Engineer: The target is large ribosomal subunit protein bL20 from Campylobacter curvus: MARVKTGVVRRRRHKKVLKLARGFFSARHKHFRKAKEQLERSLVYAYRDRRQKKRDFRRLWIVRINAACRLNDLSYSRFMNGLKKANIELDRKILADLAMNDAKAFAALAKQAKDALK

The starting antibody Fv, numbered sequentially along each chain, is: VH: QVQLVQSGAEVKKPGSSVKVSCKASGGTFSKFSSSWVRQAPGQGLEYLGWILNLLGYTKYNEKFKGRVTITADKSTSTAYMELSSLRSEDTAVYYCARSEGGYRILANAFAYWGQGTMVTVSS VL: DVVMTQSPLSLPVTLGQPASISCRSSQSLLDSDGITYLYWFQQRPGQSPRRLIYKVSTRSSGVPDRFSGSGSGTDFTLKISRVEAEDVGVYYCMQSSLYTATFGQGTKLEIK

Co-folded model of the target and the binder:
Amino acid sequence: MARVKTGVVRRRRHKKVLKLARGFFSARHKHFRKAKEQLERSLVYAYRDRRQKKRDFRRLWIVRINAACRLNDLSYSRFMNGLKKANIELDRKILADLAMNDAKAFAALAKQAKDALK
Amino acid sequence: QVQLVQSGAEVKKPGSSVKVSCKASGGTFSKFSSSWVRQAPGQGLEYLGWILNLLGYTKYNEKFKGRVTITADKSTSTAYMELSSLRSEDTAVYYCARSEGGYRILANAFAYWGQGTMVTVSS
Amino acid sequence: DVVMTQSPLSLPVTLGQPASISCRSSQSLLDSDGITYLYWFQQRPGQSPRRLIYKVSTRSSGVPDRFSGSGSGTDFTLKISRVEAEDVGVYYCMQSSLYTATFGQGTKLEIK
Repeated sequence: MARVKTGVVRRRRHKKVLKLARGFFSARHKHFRKAKEQLERSLVYAYRDRRQKKRDFRRLWIVRINAACRLNDLSYSRFMNGLKKANIELDRKILADLAMNDAKAFAALAKQAKDALK
Repeated sequence: QVQLVQSGAEVKKPGSSVKVSCKASGGTFSKFSSSWVRQAPGQGLEYLGWILNLLGYTKYNEKFKGRVTITADKSTSTAYMELSSLRSEDTAVYYCARSEGGYRILANAFAYWGQGTMVTVSS
Repeated sequence: DVVMTQSPLSLPVTLGQPASISCRSSQSLLDSDGITYLYWFQQRPGQSPRRLIYKVSTRSSGVPDRFSGSGSGTDFTLKISRVEAEDVGVYYCMQSSLYTATFGQGTKLEIK
């Protein structure tokens, strides 16, 4: 059964995250008129858009953390469990920022998580 | 309980640097973050930056990036803030603050504050 | 950057009367994790700031229940149901993010 399907699922997940990341990491504009137009539109749909944004950001954070865990020979589950056992209480937003922007700091956390799992 | 004790007042000349210390007690230092805020005489509060004490990971207010350096020493439970190229406008009380930790609480929650350190920059 | 605007900047109040301080942000403070990182601080004369309220409406430990916070999106309010003499000082709202924290200008509360 289906070893090939694992690769396809991974590629589709990666593509989806790149699309969402592109939308979320776009530079916001400085021009007042553009900002005003965005504000007016957002007043109509702010509640629904906030809920969708929340789900999309959580998926992005987990994807980034999981990729960094893989580079450090851990699963996401094992990493999070290891941090819990090490009494390290960082939220996923901070962990995702480290995974993306500070590989050395993330590797240090991964080491502490691995050590706590022993 | 939780205490943040800062170093004493300093008088500095323009162009020099100052390094303010903040010693924490009452909890596991490496579990928390340290943040820095200043207040010029008669003025409001202004954020400088923070550090994750465990990792040394920092974020700075862009206004001060390049002049501010925040560090932490786990062995002494002490955070430091250094401000370089001092100007008379940097005359202020400098505060350290700490998070209380926990899930879904950002580092800049400022649950506990030090007593403040007056830094005077004058010619 | 997020701008935090308080009103009023000066608030004389008679002892025992209610007080209300408004804080507005230049953009929504609802973060992507579903939490609104809006805080209130009190600074008594000659003292360090003290956190009163975090996450819009949650009182910090030891803060009397006459202090309450409310609001959402860009508009927030701190209320004191009955002002006491010890409430004299400057009140600041603040937003927090991973990269920065921004304070309002402060509201000086005085007893008439």

Analyst: All structures here, and every verdict on whether binding rises, falls or holds, are computed rather than measured.

Engineer: What does the first trial, light S32V in CDR-L1, do?

Analyst: Computed binding goes up. Serine rests against target F57, while valine reaches both F57 and W61. A branched nonpolar side chain probably suits these aromatic rings better than a small hydroxyl group. The edit enters the template, the best design so far, on which each new trial builds.

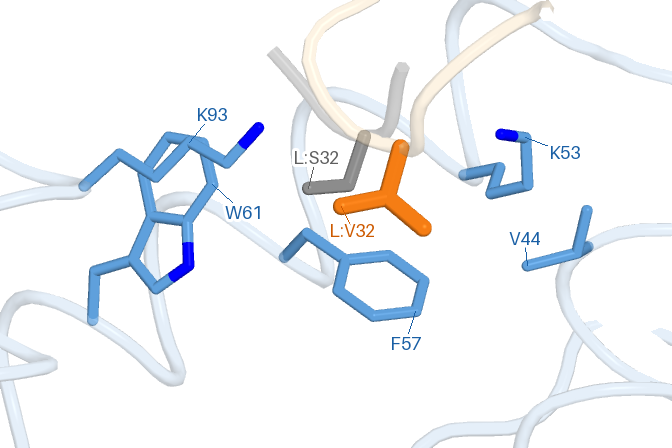
Light S32V near target F57 and W61, with the old side chain gray, the new one orange and target residues blue. The close-ups each come from a single predicted structure, whose polar contacts are dashed; only those that persist from model to model count as bonds in the text.

Engineer: What about heavy G102L in CDR-H3?

Analyst: The modelled interaction gets stronger. Glycine's backbone hydrogen bond to target E89 gives way to leucine packing against target I88 and L90. Covering these nonpolar loop residues seems worth more than the lost bond. The template keeps this leucine.

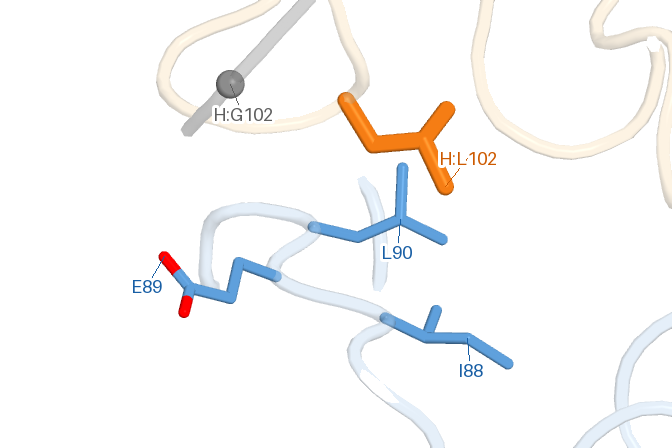
Heavy G102L with target I88, E89 and L90.

Engineer: And heavy Y57K in CDR-H2?

Analyst: It is expected to be a much weaker binder, so tyrosine stays. Tyrosine hydrogen-bonds to target D97 and lies against D97, L98 and D102. Lysine forms a salt bridge with D97 and still meets L98, but loses D102. The charge pair apparently cannot replace the broad ring.

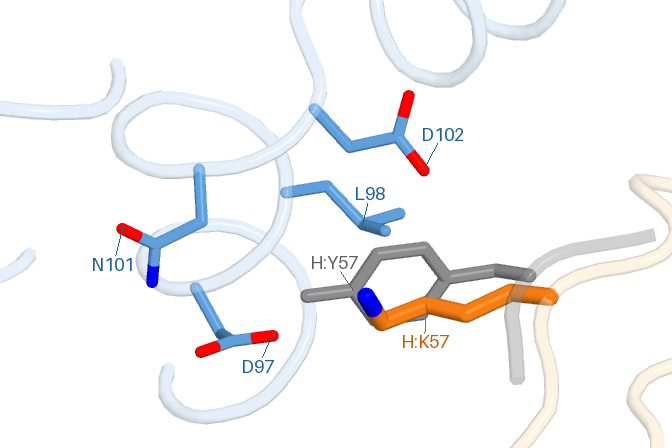
Heavy Y57K with target D97, L98, N101 and D102.

Engineer: How does heavy K31H in CDR-H1 fare?

Analyst: Computed binding is about the same, and the template keeps lysine. Lysine hydrogen-bonds to the backbone of target A86 and N87, whereas histidine only grazes them, so those bonds appear dispensable in this swap.

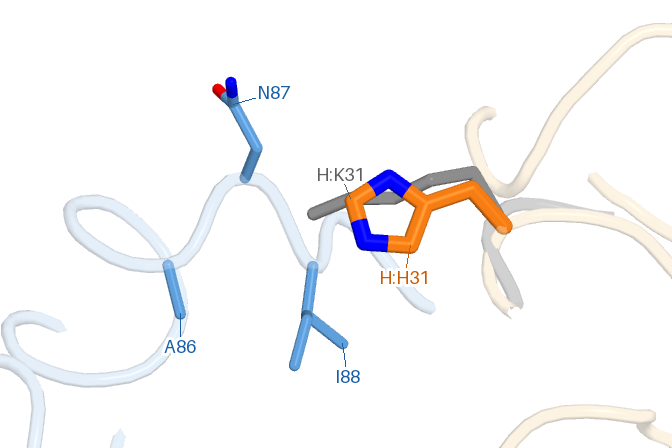
Heavy K31H beside target A86, N87 and I88.

Engineer: What happens with heavy L54Q in CDR-H2?

Analyst: It underperforms badly in silico and is dropped. Leucine sits against target I88, while glutamine instead hydrogen-bonds to target Q112. Heavy L52 and L55 also lose contact with target L90 and L98, respectively, suggesting that a polar group unsettles this hydrophobic cluster.

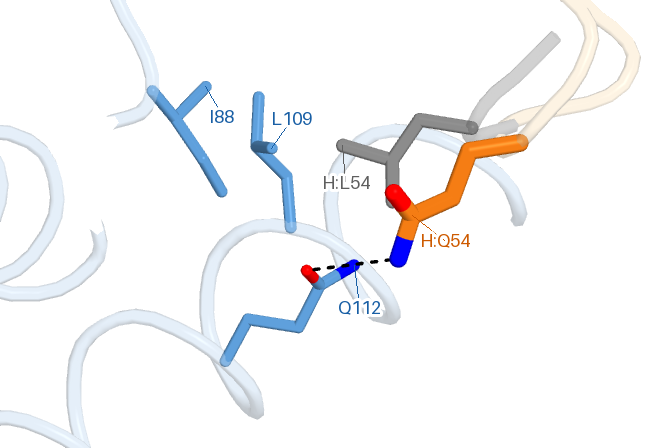
Heavy L54Q with target I88, L109 and Q112.

Engineer: What does light V32I change?

Analyst: The modelled interaction holds roughly steady, so valine remains. Isoleucine keeps valine's contacts with target F57 and W61 and adds K53, but light D33 loses its salt bridge to target K93. The gain and loss may offset each other.

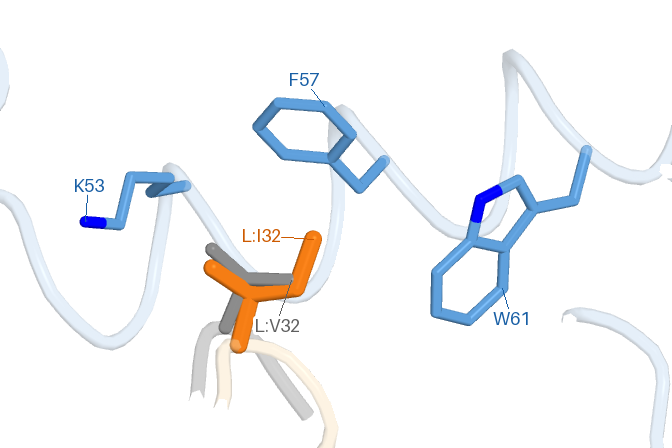
Light V32I with target K53, F57 and W61.

Engineer: And light L98F in CDR-L3?

Analyst: It is computed to be about neutral and is not kept. Leucine touches target D97, and phenylalanine adds K93. Other contacts shift both ways, with light V32 leaving target W61, so the larger ring seems to bring no net benefit.

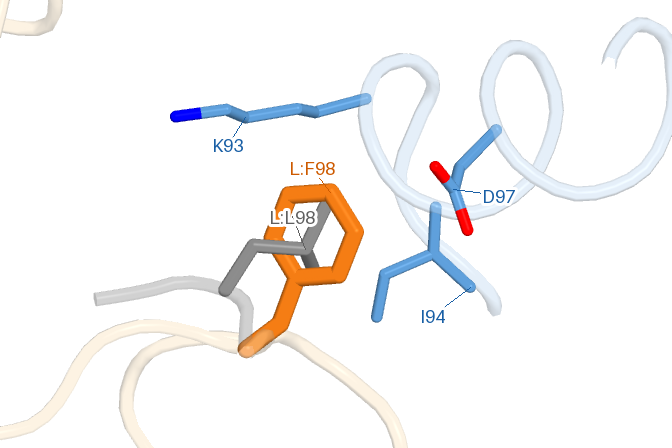
Light L98F with target K93, I94 and D97.

Engineer: How about heavy Y103K in CDR-H3?

Analyst: This edit is computed to be favorable and joins the template. Tyrosine leans on target E89, which lysine hardly reaches, while heavy L106 gains contact with target I94. Longer-range attraction to the acidic E89 might help, but the direct contacts do not explain the gain.

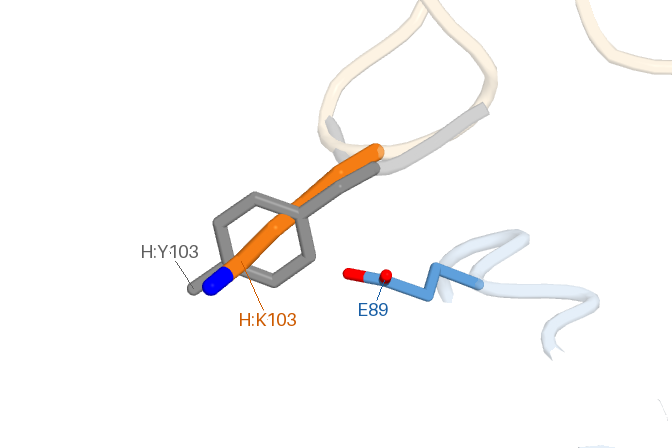
Heavy Y103K beside target E89.

Engineer: What comes of light T100G in CDR-L3?

Analyst: Computed binding is essentially unchanged. Neither threonine nor glycine makes lasting contact with the target, which probably explains the indifference. Threonine stays.

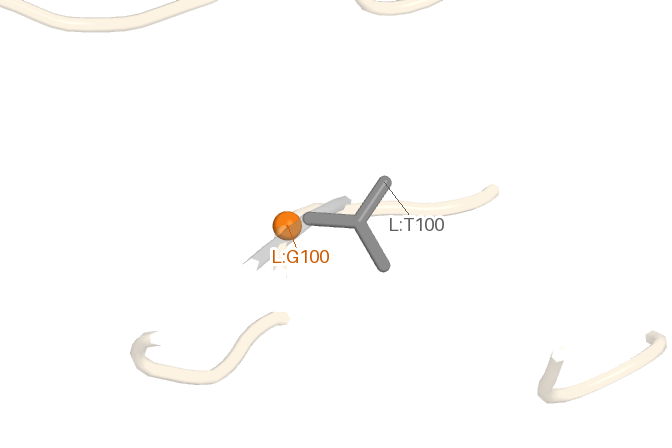
Light T100G, with no target residue near enough to draw.

Engineer: What is the result of heavy K31L?

Analyst: The modelled interaction gets weaker, so lysine is retained. Its hydrogen bonds to the backbone of target A86 and N87 disappear, and leucine merely brushes N87. Histidine loses those bonds without penalty, so the cost may come from putting a wholly nonpolar side chain beside polar groups.

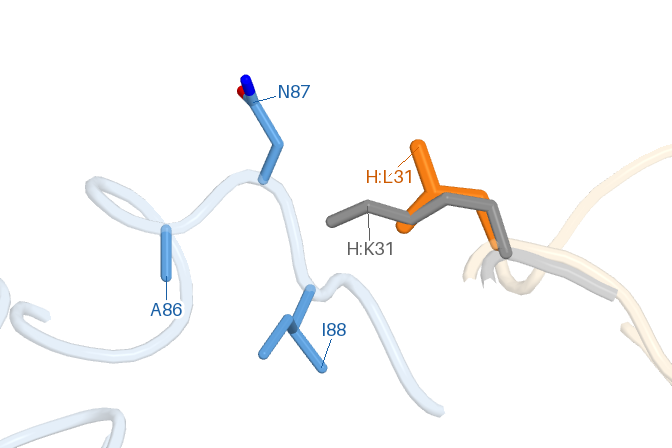
Heavy K31L with target A86, N87 and I88.

Engineer: And heavy L102G?

Analyst: Computed binding goes down sharply, and leucine stays. Returning to glycine removes the packing on target I88 and L90, leaving only a glancing contact with E89. This agrees with the opposite edit and suggests that the leucine anchors CDR-H3 to the target loop.

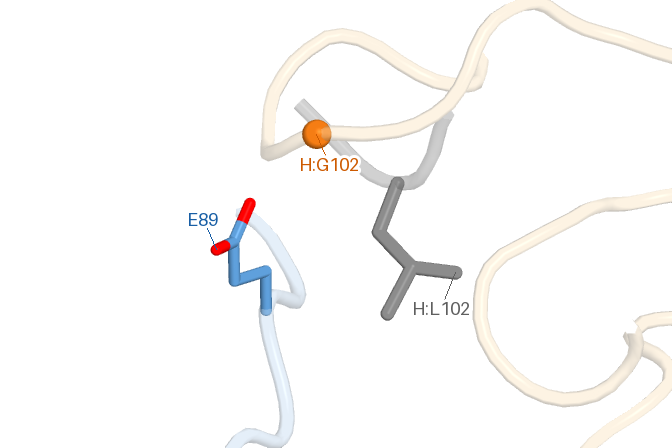
Heavy L102G near target E89, with the old binder laid onto the new pose.

Engineer: How does light L98W compare with the template?

Analyst: It underperforms in silico and is set aside. In this template, leucine contacts target K93, I94 and D97. Tryptophan adds a hydrogen bond to D97 but loses K93. Heavy L102 also parts from target I88, and heavy L106 from target I94, so the bulky ring may displace other packing.

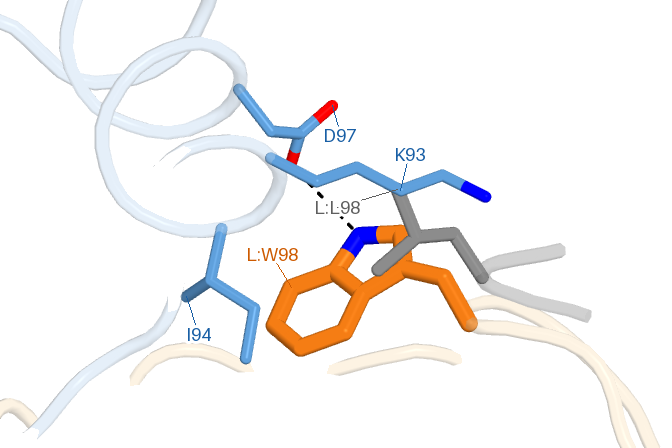
Light L98W with target K93, I94 and D97.

Engineer: What does light V32I do now that the template carries heavy K103?

Analyst: Again, predicted binding hardly moves. Valine here touches only target F57, and isoleucine adds W61, but light L98 slips away from target K93 and I94. Either branched residue seems to fit, and valine is kept.

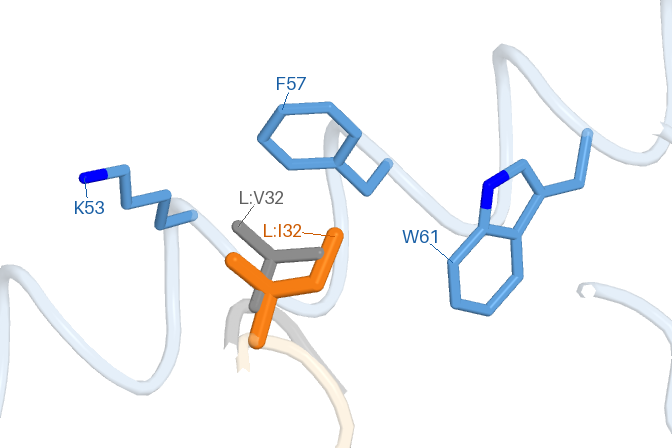
Light V32I beside target K53, F57 and W61.

Engineer: What about light D33V in CDR-L1?

Analyst: It is computed to be strongly unfavorable and is not adopted. Aspartate lies against target W61 and forms a salt bridge with K93. Valine has neither contact, meeting target K53, K54 and F57 instead. Losing a negative charge on this lysine-rich surface is a likely cost.

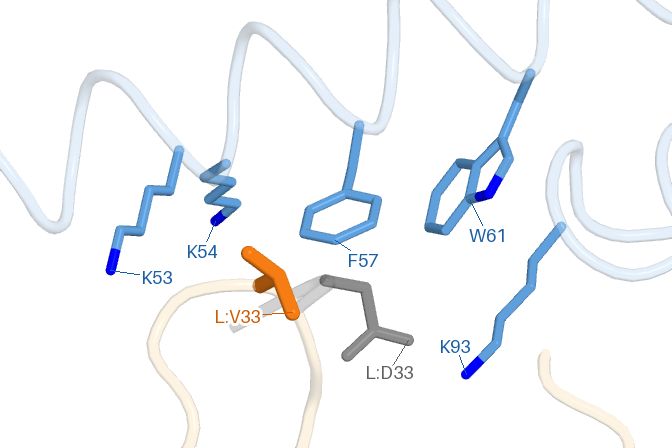
Light D33V with target K53, K54, F57, W61 and K93.

Engineer: And light D33W?

Analyst: The modelled interaction gets far weaker, so aspartate remains. Tryptophan preserves contact with target W61 and adds K54 and F57, but cannot form the salt bridge to K93. That bridge also vanishes in some neutral trials, so the aspartate's overall charge may matter more than one pairing.

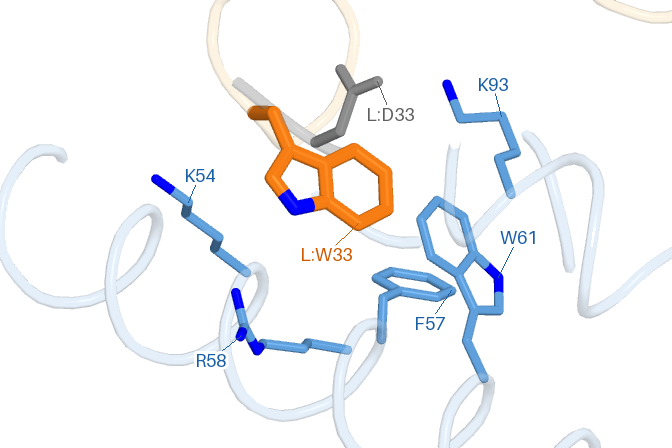
Light D33W with target K54, F57, R58, W61 and K93.

Engineer: What does light L30N in CDR-L1 do?

Analyst: Computed binding probably goes down, and the template keeps leucine. Leucine only skims target R50, and asparagine has no stable target contact. Light L98 loses target K93 and I94, but the contacts offer no firm explanation.

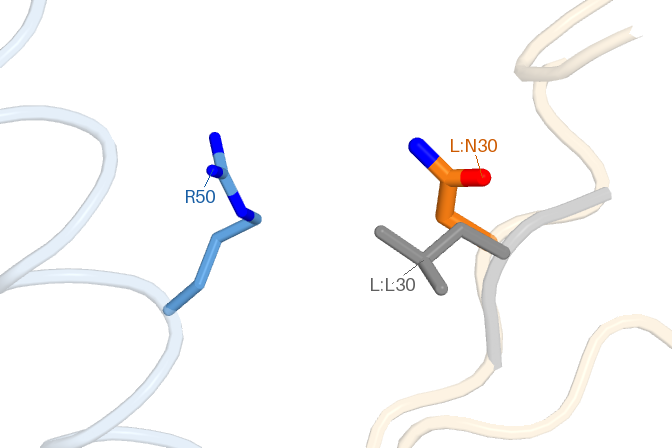
Light L30N near target R50.

Engineer: And light L30Q?

Analyst: It roughly matches the template in silico and is not carried forward. Like leucine, glutamine just grazes target R50. Light L98 loses the same contacts as in the asparagine trial, so neither those losses nor polarity alone accounts for that result.

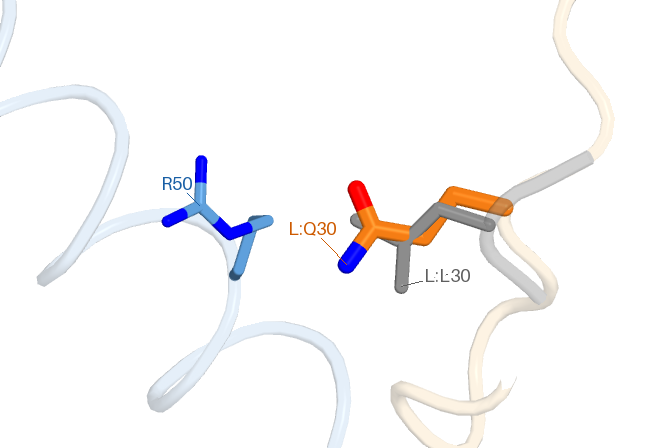
Light L30Q near target R50.

Engineer: Which design is best overall?

Analyst: The template carrying light S32V, heavy G102L and heavy Y103K is expected to be a far stronger binder than the start, with moderate confidence in its predicted interface. Its sequence is: VH: QVQLVQSGAEVKKPGSSVKVSCKASGGTFSKFSSSWVRQAPGQGLEYLGWILNLLGYTKYNEKFKGRVTITADKSTSTAYMELSSLRSEDTAVYYCARSEGLKRILANAFAYWGQGTMVTVSS VL: DVVMTQSPLSLPVTLGQPASISCRSSQSLLDVDGITYLYWFQQRPGQSPRRLIYKVSTRSSGVPDRFSGSGSGTDFTLKISRVEAEDVGVYYCMQSSLYTATFGQGTKLEIK

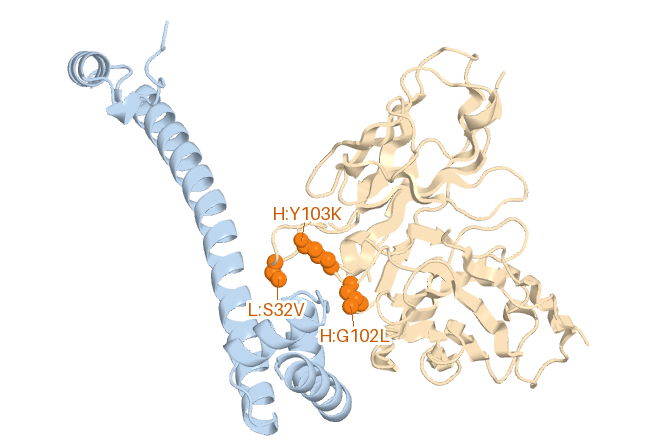
The whole complex, with the target pale blue, the binder pale orange and side chains that differ from the start as orange spheres.

Engineer: What does this target want from a binder?

Analyst: The predictions favor hydrophobic packing bordered by well-placed charges. Leucines at heavy 54 and 102 cover target I88, with the latter also reaching L90. Heavy 57 favors tyrosine, which both packs and hydrogen-bonds around target D97. Valine or isoleucine at light 32 suits target F57 and W61, and aspartate at light 33 complements target K93 and nearby lysines. Lysine is preferred to tyrosine at heavy 103, though the reason is unclear. Heavy 31 accepts lysine or histidine, and light 98 leucine or phenylalanine.

The predictions argue most strongly against glycine at heavy 102, glutamine at heavy 54, lysine at heavy 57, and valine or tryptophan at light 33. They also disfavor leucine at heavy 31, tryptophan at light 98 and probably asparagine at light 30. At heavy 54 and 57, a new hydrogen bond or salt bridge is not predicted to make up for lost packing.